Design review of a minibinder against a Lachnospiraceae MerR family transcriptional regulator

The target is a MerR family transcriptional regulator from Lachnospiraceae, with the sequence: MEQQTYTIREMSERFGLPASTLRYYEEIGLLTDVIHTESKKRIYTQQHIDCMTAILCFKRTGLPIAGIQEFFRLENDIPGNIDQMVAILKEHEQNTREKIERMESDLEHIQQKVRYYSAVRDAIKNGDEMPSWDSCGCEEKAQ

The starting minibinder has the sequence: SEEALIKGIKAILVPLAAIAGNQEADELLPQIFDELEDGRDFDRMRRLMDRVLDILESTGRMTPEQVEATREAFFALADALEGAQ

Predicted complex (target, then binder):
Amino acid sequence: MEQQTYTIREMSERFGLPASTLRYYEEIGLLTDVIHTESKKRIYTQQHIDCMTAILCFKRTGLPIAGIQEFFRLENDIPGNIDQMVAILKEHEQNTREKIERMESDLEHIQQKVRYYSAVRDAIKNGDEMPSWDSCGCEEKAQ
Amino acid sequence: SEEALIKGIKAILVPLAAIAGNQEADELLPQIFDELEDGRDFDRMRRLMDRVLDILESTGRMTPEQVEATREAFFALADALEGAQ
Repeated sequence: MEQQTYTIREMSERFGLPASTLRYYEEIGLLTDVIHTESKKRIYTQQHIDCMTAILCFKRTGLPIAGIQEFFRLENDIPGNIDQMVAILKEHEQNTREKIERMESDLEHIQQKVRYYSAVRDAIKNGDEMPSWDSCGCEEKAQ
Repeated sequence: SEEALIKGIKAILVPLAAIAGNQEADELLPQIFDELEDGRDFDRMRRLMDRVLDILESTGRMTPEQVEATREAFFALADALEGAQ
């Protein structure tokens, strides 16, 4: 019958965020329609959980707060704003893909360092000759 | 009047949140809102604002002139609110 409600502590625990962050998102307009009881307690609903999930996805993938604010403002008139909303999401998808590609390249460099320094550790432990960067299949370029 | 001062301070803080693209600024701004609503440690509010403005200037989000104007406005309102306590 009635929708389940949540306290700010329950929301904080669910998302692993301080209560101050939840109040902040309300103050800057990312979380809207939060009910404040006569005792000034905040009450959240499933819609706020869904909203928080979207906020954190956008934030973790690097959409600036102004961009998140704009996307949610556009949701107030989906038929009127749908083309702009799709364009925003497509641009963000491309930006996110580029970040993944850069991180994958950085991971390859880290993997080279893991191989090299693991070999150094083993050589020290065993009293063996120190390995060279080249012998570990590592990049030798101006790095 | 206290309510008006709080609204004025928030009118400065909300636009800063919109232009903040730095995770450190995003971590500091909620703390300023908390002090405004509950803690009322005005010295801490001033230190946090200076830190936020330093970050926004160093990352190119605000010019030095914008930083100074924003700082002056925030501090004047914080001083007025502190005196009204």

Every structure and outcome described here is a computational prediction, and none has been tested by experiment.

Trial 1 puts arginine in place of Ala17, in helix 1 of the starting design, which serves as the first reference. Computed binding goes down sharply. The alanine rests against the target's Ile28, and with arginine there the binder can no longer be placed reliably on the target. A long, charged side chain probably fits badly where a methyl group meets a hydrophobic neighbour. The starting design remains the reference.

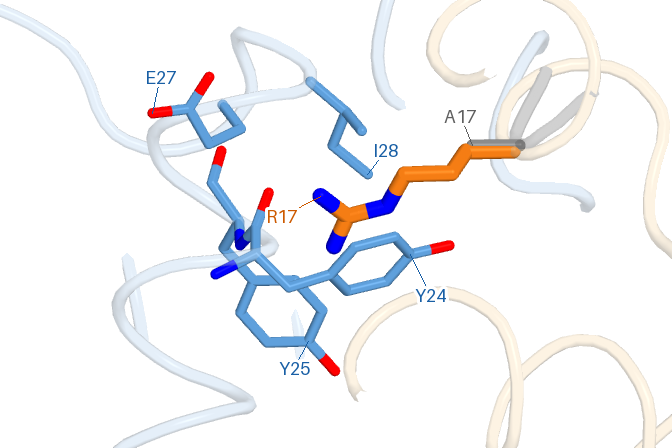
Arginine in place of binder Ala17, laid onto the earlier design's pose, with the old side chain gray, the new one orange, and target Tyr24, Tyr25, Glu27 and Ile28 blue. In every panel, a dashed line is a polar contact in that particular model; the text goes by what most predictions agree on, which may be fewer bonds.

Trial 2 makes two replacements in the binder: arginine in place of Lys7 in helix 1, and glutamate in place of Pro30 in helix 2. Computed binding goes up, and this design becomes the reference. Position 7 makes no lasting contact with the target in either form. Pro30 lies against the target's Tyr24, and the glutamate keeps that contact while touching and hydrogen bonding to target Thr21 and forming a salt bridge with target Lys59.

Elsewhere, the binder's Gln23 gains a hydrogen bond to the backbone of target Lys59 and a contact with target Gly62, while binder Ala17 and Leu29 lose their packing against target Ile28 and Tyr24, respectively. The added polar contacts are a plausible source of the gain, but the trial does not separate the two replacements.

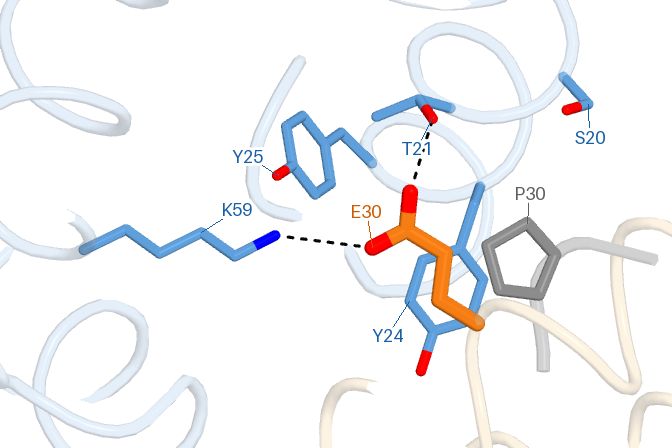
Glutamate in place of binder Pro30, with target Ser20, Thr21, Tyr24, Tyr25 and Lys59.

Trial 3 changes the binder's helix 2, with tryptophan in place of Glu30, lysine in place of Phe33 and tyrosine in place of Glu37. Computed binding goes down a long way, so the reference stands. In the reference, Glu30 pairs with target Lys59, Glu37 pairs with target Arg23, and Phe33 lies against target Arg23, Tyr24 and Glu27. The variant has no dependable bound arrangement from which to read new contacts. Removing two acids and bringing a lysine near the target's arginine probably spoils the charge match, though no single replacement can be blamed.

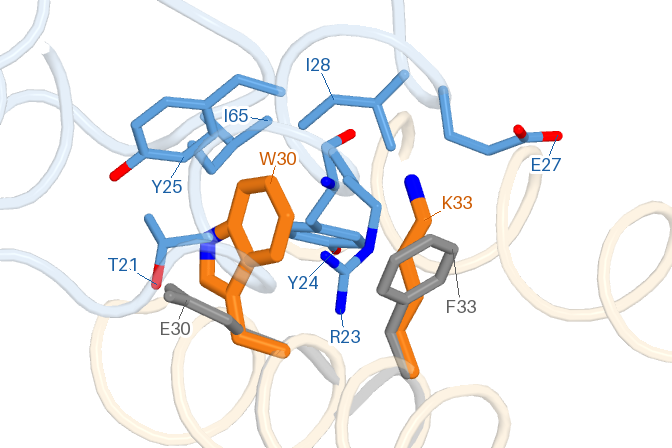
Tryptophan in place of binder Glu30 and lysine in place of Phe33, laid onto the earlier design's pose, with target residues including Thr21, Arg23, Tyr24 and Glu27.

In trial 4 the binder takes asparagine in place of Ala18 in helix 1, along with arginine in place of Glu30 and glutamine in place of Phe33. Again computed binding goes down steeply, and none of the three is kept. Ala18 only grazes target Ala66 and Gln69 in the reference, and the variant's position on the target is uncertain. Arginine at 30 would face the like charge of target Lys59, and glutamine at 33 would offer target Tyr24 no ring to rest against. Either could account for the loss, and the asparagine may also contribute.

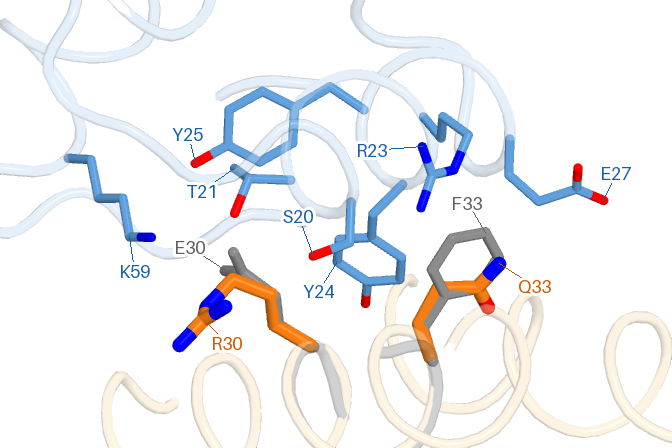
Arginine in place of binder Glu30 and glutamine in place of Phe33, laid onto the earlier design's pose, with target residues including Thr21, Arg23, Tyr24, Glu27 and Lys59.

Trial 5 has a single replacement, methionine in place of the binder's Phe33. This alone sends computed binding far down, and the reference is unchanged. Methionine still reaches target Tyr24 and Glu27 but loses the phenylalanine's contact with target Arg23. Hydrophobic character therefore seems insufficient here: a broad, rigid ring probably spans the three target side chains in a way that a thin, flexible chain cannot.

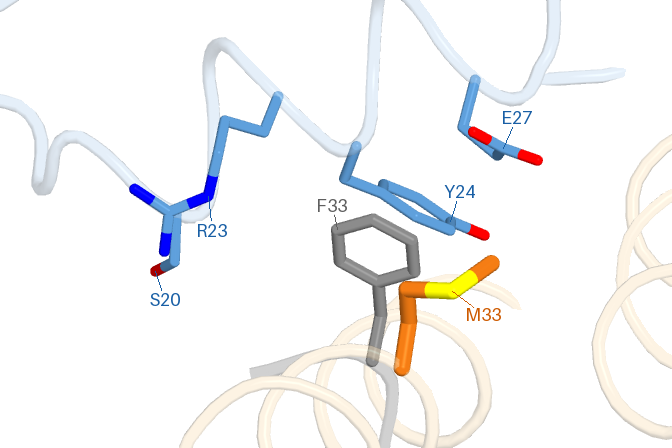
Methionine in place of binder Phe33, with target Ser20, Arg23, Tyr24 and Glu27.

Trial 6 also has a single replacement, tyrosine in place of the binder's Phe33. Computed binding goes up, and Tyr33 joins the reference. The tyrosine lies against target Arg23, Tyr24 and Glu27, just as the phenylalanine does. Its hydroxyl may suit the charged surroundings while the ring preserves the packing, but no new contact appears in this comparison to explain the gain.

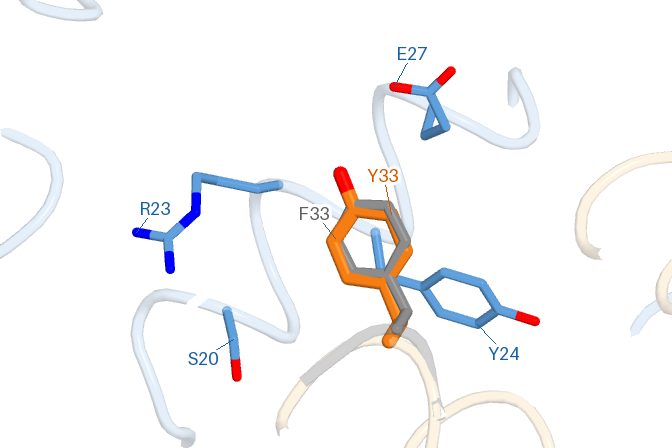
Tyrosine in place of binder Phe33, with target Ser20, Arg23, Tyr24 and Glu27.

Trial 7 combines aspartate in place of the binder's own Glu27 and glycine in place of Asp34, both in helix 2, with lysine in place of Ser58 in helix 3. Together they take computed binding up, and all three are carried forward. Binder Glu27 has no regular partner on the target, whereas the shorter aspartate forms a salt bridge with target Lys59. Asp34 touches and hydrogen bonds to target Ser20, which the glycine merely brushes. Position 58 stays off the interface. The new salt bridge may outweigh the lost hydrogen bond, although the share of each replacement is unknown.

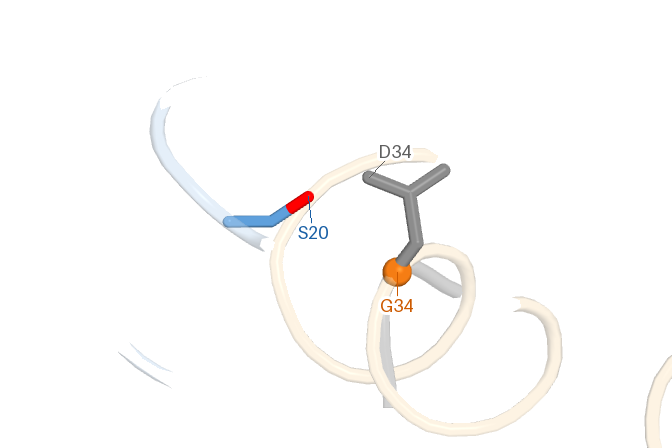
Glycine in place of binder Asp34, with target Ser20.

Trial 8 gives the binder arginine in place of Val14 in helix 1, with glutamate in place of Asp26 and glycine in place of Tyr33 in helix 2. Computed binding goes down heavily, and the variant is dropped. In the reference, Val14 sits against target Glu27 and Ile28, while Asp26 touches target Ile65 and hydrogen bonds to its backbone. No trustworthy complex is predicted for the variant. Losing the ring that covers target Arg23, Tyr24 and Glu27 is a likely cause, given the methionine result, but a bulky arginine at 14 or an overlong acid at 26 could add to the damage.

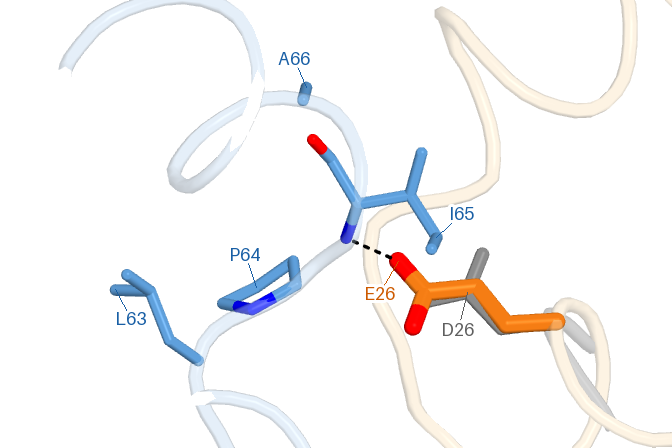
Glutamate in place of binder Asp26, with target Leu63, Pro64, Ile65 and Ala66.

Trial 9 puts valine in place of Ile6 in the binder's helix 1 and serine in place of Ala76 in helix 4. Computed binding stays about level, and the reference is retained. Neither position holds a contact with the target before or after, which is consistent with these modest replacements having little effect.

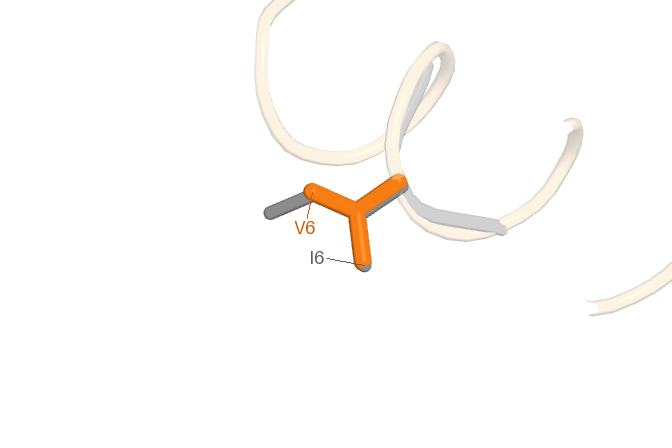
Valine in place of binder Ile6, with no target residue close enough to be drawn.

In trial 10, lysine goes in place of Arg44 in the binder's helix 3. There is essentially no change in computed binding, and the replacement is not kept. The positive charge is conserved, and neither side chain engages the target consistently.

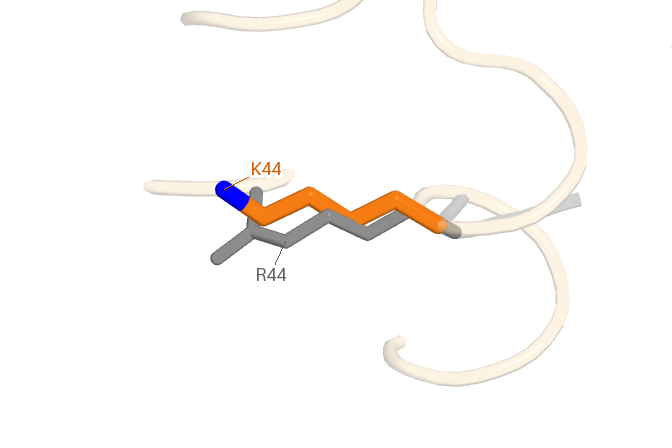
Lysine in place of binder Arg44, with no target residue near enough to show.

Trial 11 brings arginine in place of the binder's Val14, with valine in place of Asp26 and methionine in place of Leu29 in helix 2. Computed binding goes down by a wide margin, leaving the reference as it is. The variant does not settle convincingly on the target. Valine at 26 has no side-chain oxygen to accept a hydrogen bond from the backbone of target Ile65, and arginine at 14 may crowd target Ile28. Leu29 makes only a glancing contact with target Tyr24 in the reference. Both this trial and trial 8 alter positions 14 and 26 together, so their separate importance is unresolved.

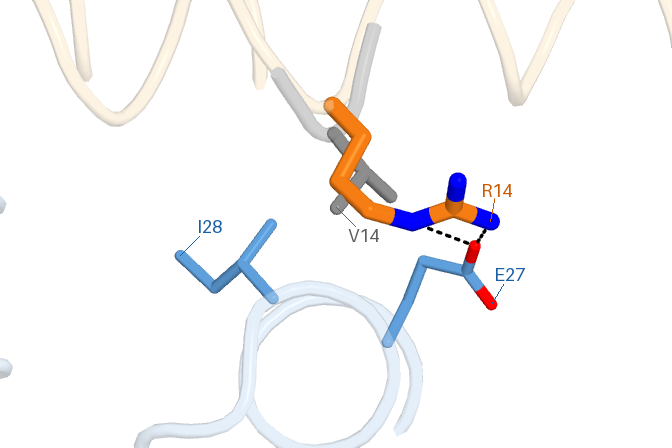
Arginine in place of binder Val14, with target Glu27 and Ile28.

Trial 12 puts asparagine in place of Asp79 in the binder's helix 4. Computed binding holds roughly steady, so the reference keeps its aspartate. Neither residue has a persistent target contact, and the negative charge here appears to matter little.

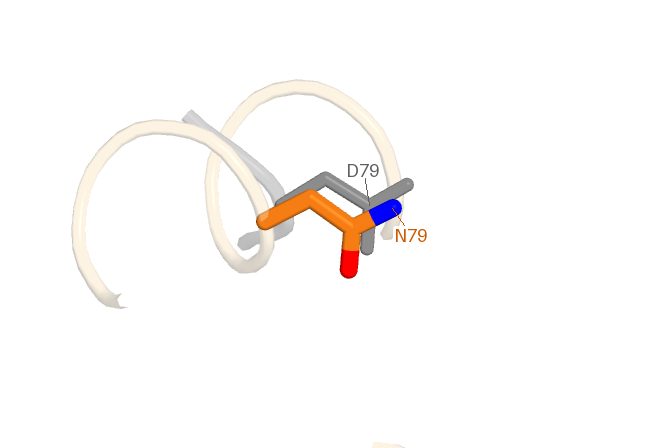
Asparagine in place of binder Asp79, with no target residue within drawing distance.

Trial 13 has arginine in place of Pro15 in the binder's helix 1, with asparagine in place of Asp50 and alanine in place of Leu56 in helix 3. With these, computed binding goes up, and the variant becomes the reference. None of the three positions makes a stable target contact before or after, so their contacts do not explain the result. An indirect effect is possible, since removing a proline can make a helix more regular, but no replacement is tested alone.

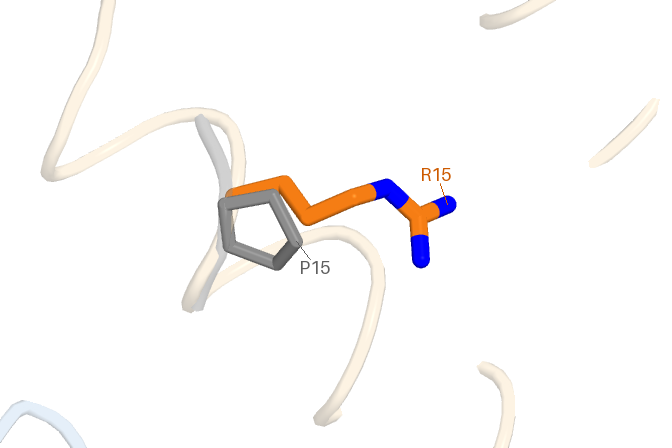
Arginine in place of binder Pro15, with no target residue close enough to be drawn.

Trial 14 pairs tryptophan in place of Asn22, in the loop between the binder's first two helices, with glutamine in place of Tyr33. Computed binding goes down sharply, and both are discarded. Asn22 only skims target Pro64. In the current reference, Tyr33 hydrogen bonds to target Glu27 in addition to packing against it, Arg23 and Tyr24. The variant's placement is too uncertain to give contacts. The result fits a need for an aromatic ring at 33, although the large tryptophan in the loop may do harm of its own.

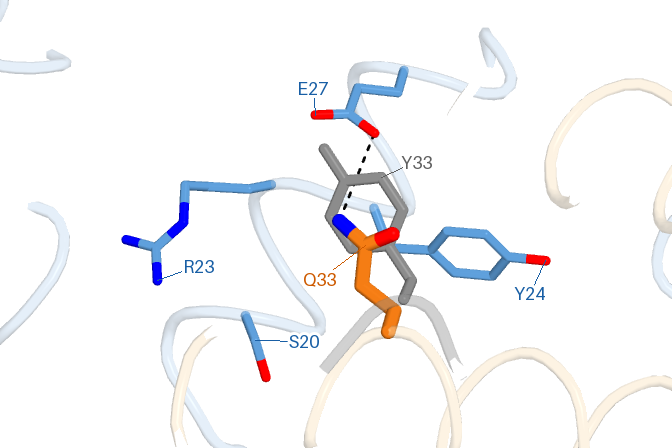
Glutamine in place of binder Tyr33, with target Ser20, Arg23, Tyr24 and Glu27.

Trial 15 puts proline back in place of the binder's Glu30, together with valine in place of Ile6 and serine in place of Ala76. Computed binding is about unchanged, and the reference keeps all three of its residues. Positions 6 and 76 again stay off the interface. Proline rests against target Thr21 and Tyr24 but loses the hydrogen bond to Thr21 and the salt bridge with target Lys59. Meanwhile, binder Ala17 and Leu29 regain their packing against target Ile28 and Tyr24, respectively. That packing may compensate, and binder Asp27 may be partner enough for Lys59. In this background, glutamate at 30 appears dispensable.

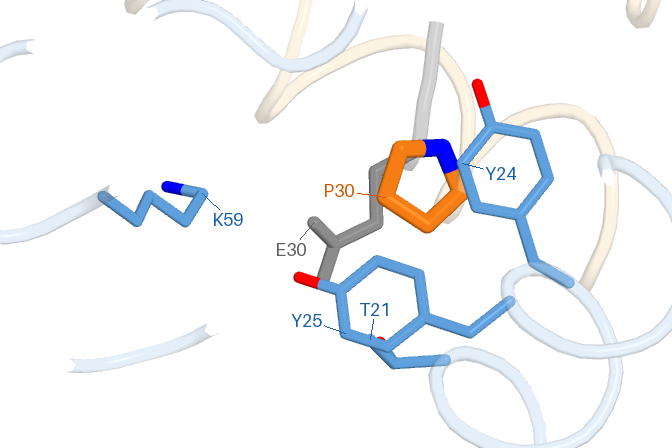
Proline in place of binder Glu30, with target Thr21, Tyr24, Tyr25 and Lys59.

Trial 16 gives the binder methionine in place of Asn22, tyrosine in place of Asp27 and tyrosine in place of Glu37. Computed binding goes far down, and the reference stands. Met22 loses the faint contact with target Pro64, Tyr27 gives up the salt bridge with target Lys59, and Tyr37 only brushes target Arg23, with which the glutamate forms a salt bridge. The binder's Asp38 also loses its salbridge partner, target Arg23, while binder Lys10 gains a salt bridge with target Glu27. Losing three charge pairs for one is the likeliest explanation, though the replacements cannot be judged separately.

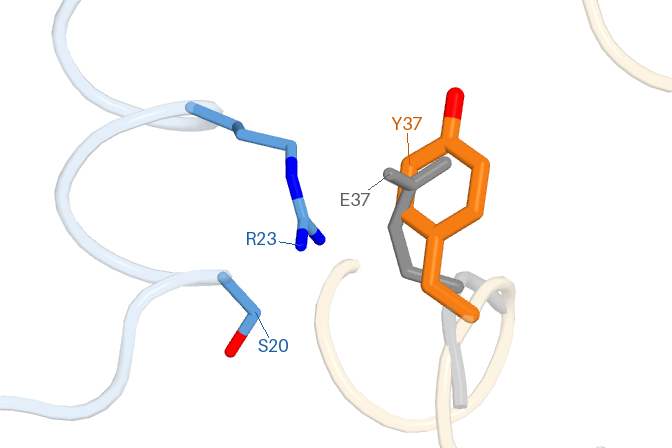
Tyrosine in place of binder Glu37, with target Ser20 and Arg23.

The best design overall is the one from trial 13. It differs from the start by Arg7, Arg15, Asp27, Glu30, Tyr33, Gly34, Asn50, Ala56 and Lys58. Its computed binding is far above that of the starting design, and its interface is predicted with confidence.

Its sequence is: SEEALIRGIKAILVRLAAIAGNQEADDLLEQIYGELEDGRDFDRMRRLMNRVLDIAEKTGRMTPEQVEATREAFFALADALEGAQ

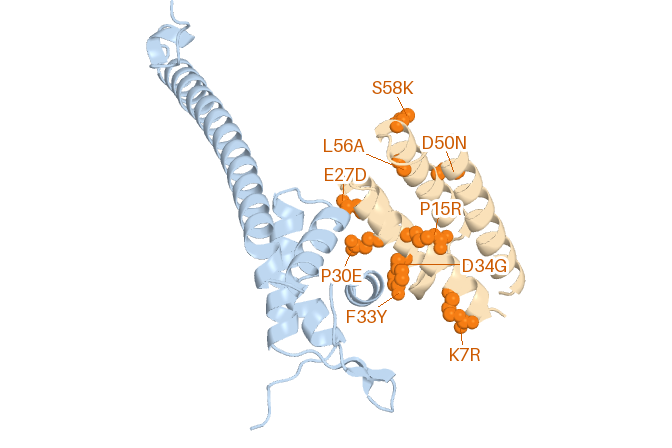
The whole final complex, with the target pale blue, the binder pale orange, and the side chains that differ from the start as orange spheres.

The predictions favor a binder whose helix 2 carries the interface, with an aromatic ring at position 33 lying against target Arg23, Tyr24 and Glu27. This is the best-supported preference because single replacements isolate it: tyrosine does better than phenylalanine, and methionine much worse. Every combination with lysine, glutamine or glycine there also fares much worse.

On either side of that ring, the predictions favor acids facing the target's basic residues, with binder Glu37 and Asp38 at target Arg23, and binder Asp27 and Glu30 at target Lys59. Position 30 also accepts proline in a design that has Asp27, whereas combinations with tryptophan or arginine at 30, or tyrosines at 27 and 37, take computed binding far down. In the best design, binder Gln23 and Asp26 add hydrogen bonds to the target backbone at Lys59 and Ile65, respectively, and are prudent to keep, although neither is tested alone.

In helix 1, where binder Lys10 and Val14 lie against target Glu27, the predictions favor keeping small nonpolar side chains at 14 and 17. Arginine is best avoided at 17 and, on weaker evidence, at 14. Conservative replacements away from the interface, at binder positions 6, 44, 76 and 79, leave computed binding about where it is, though the combined gain at 15, 50 and 56 suggests that residues without direct target contacts can still matter.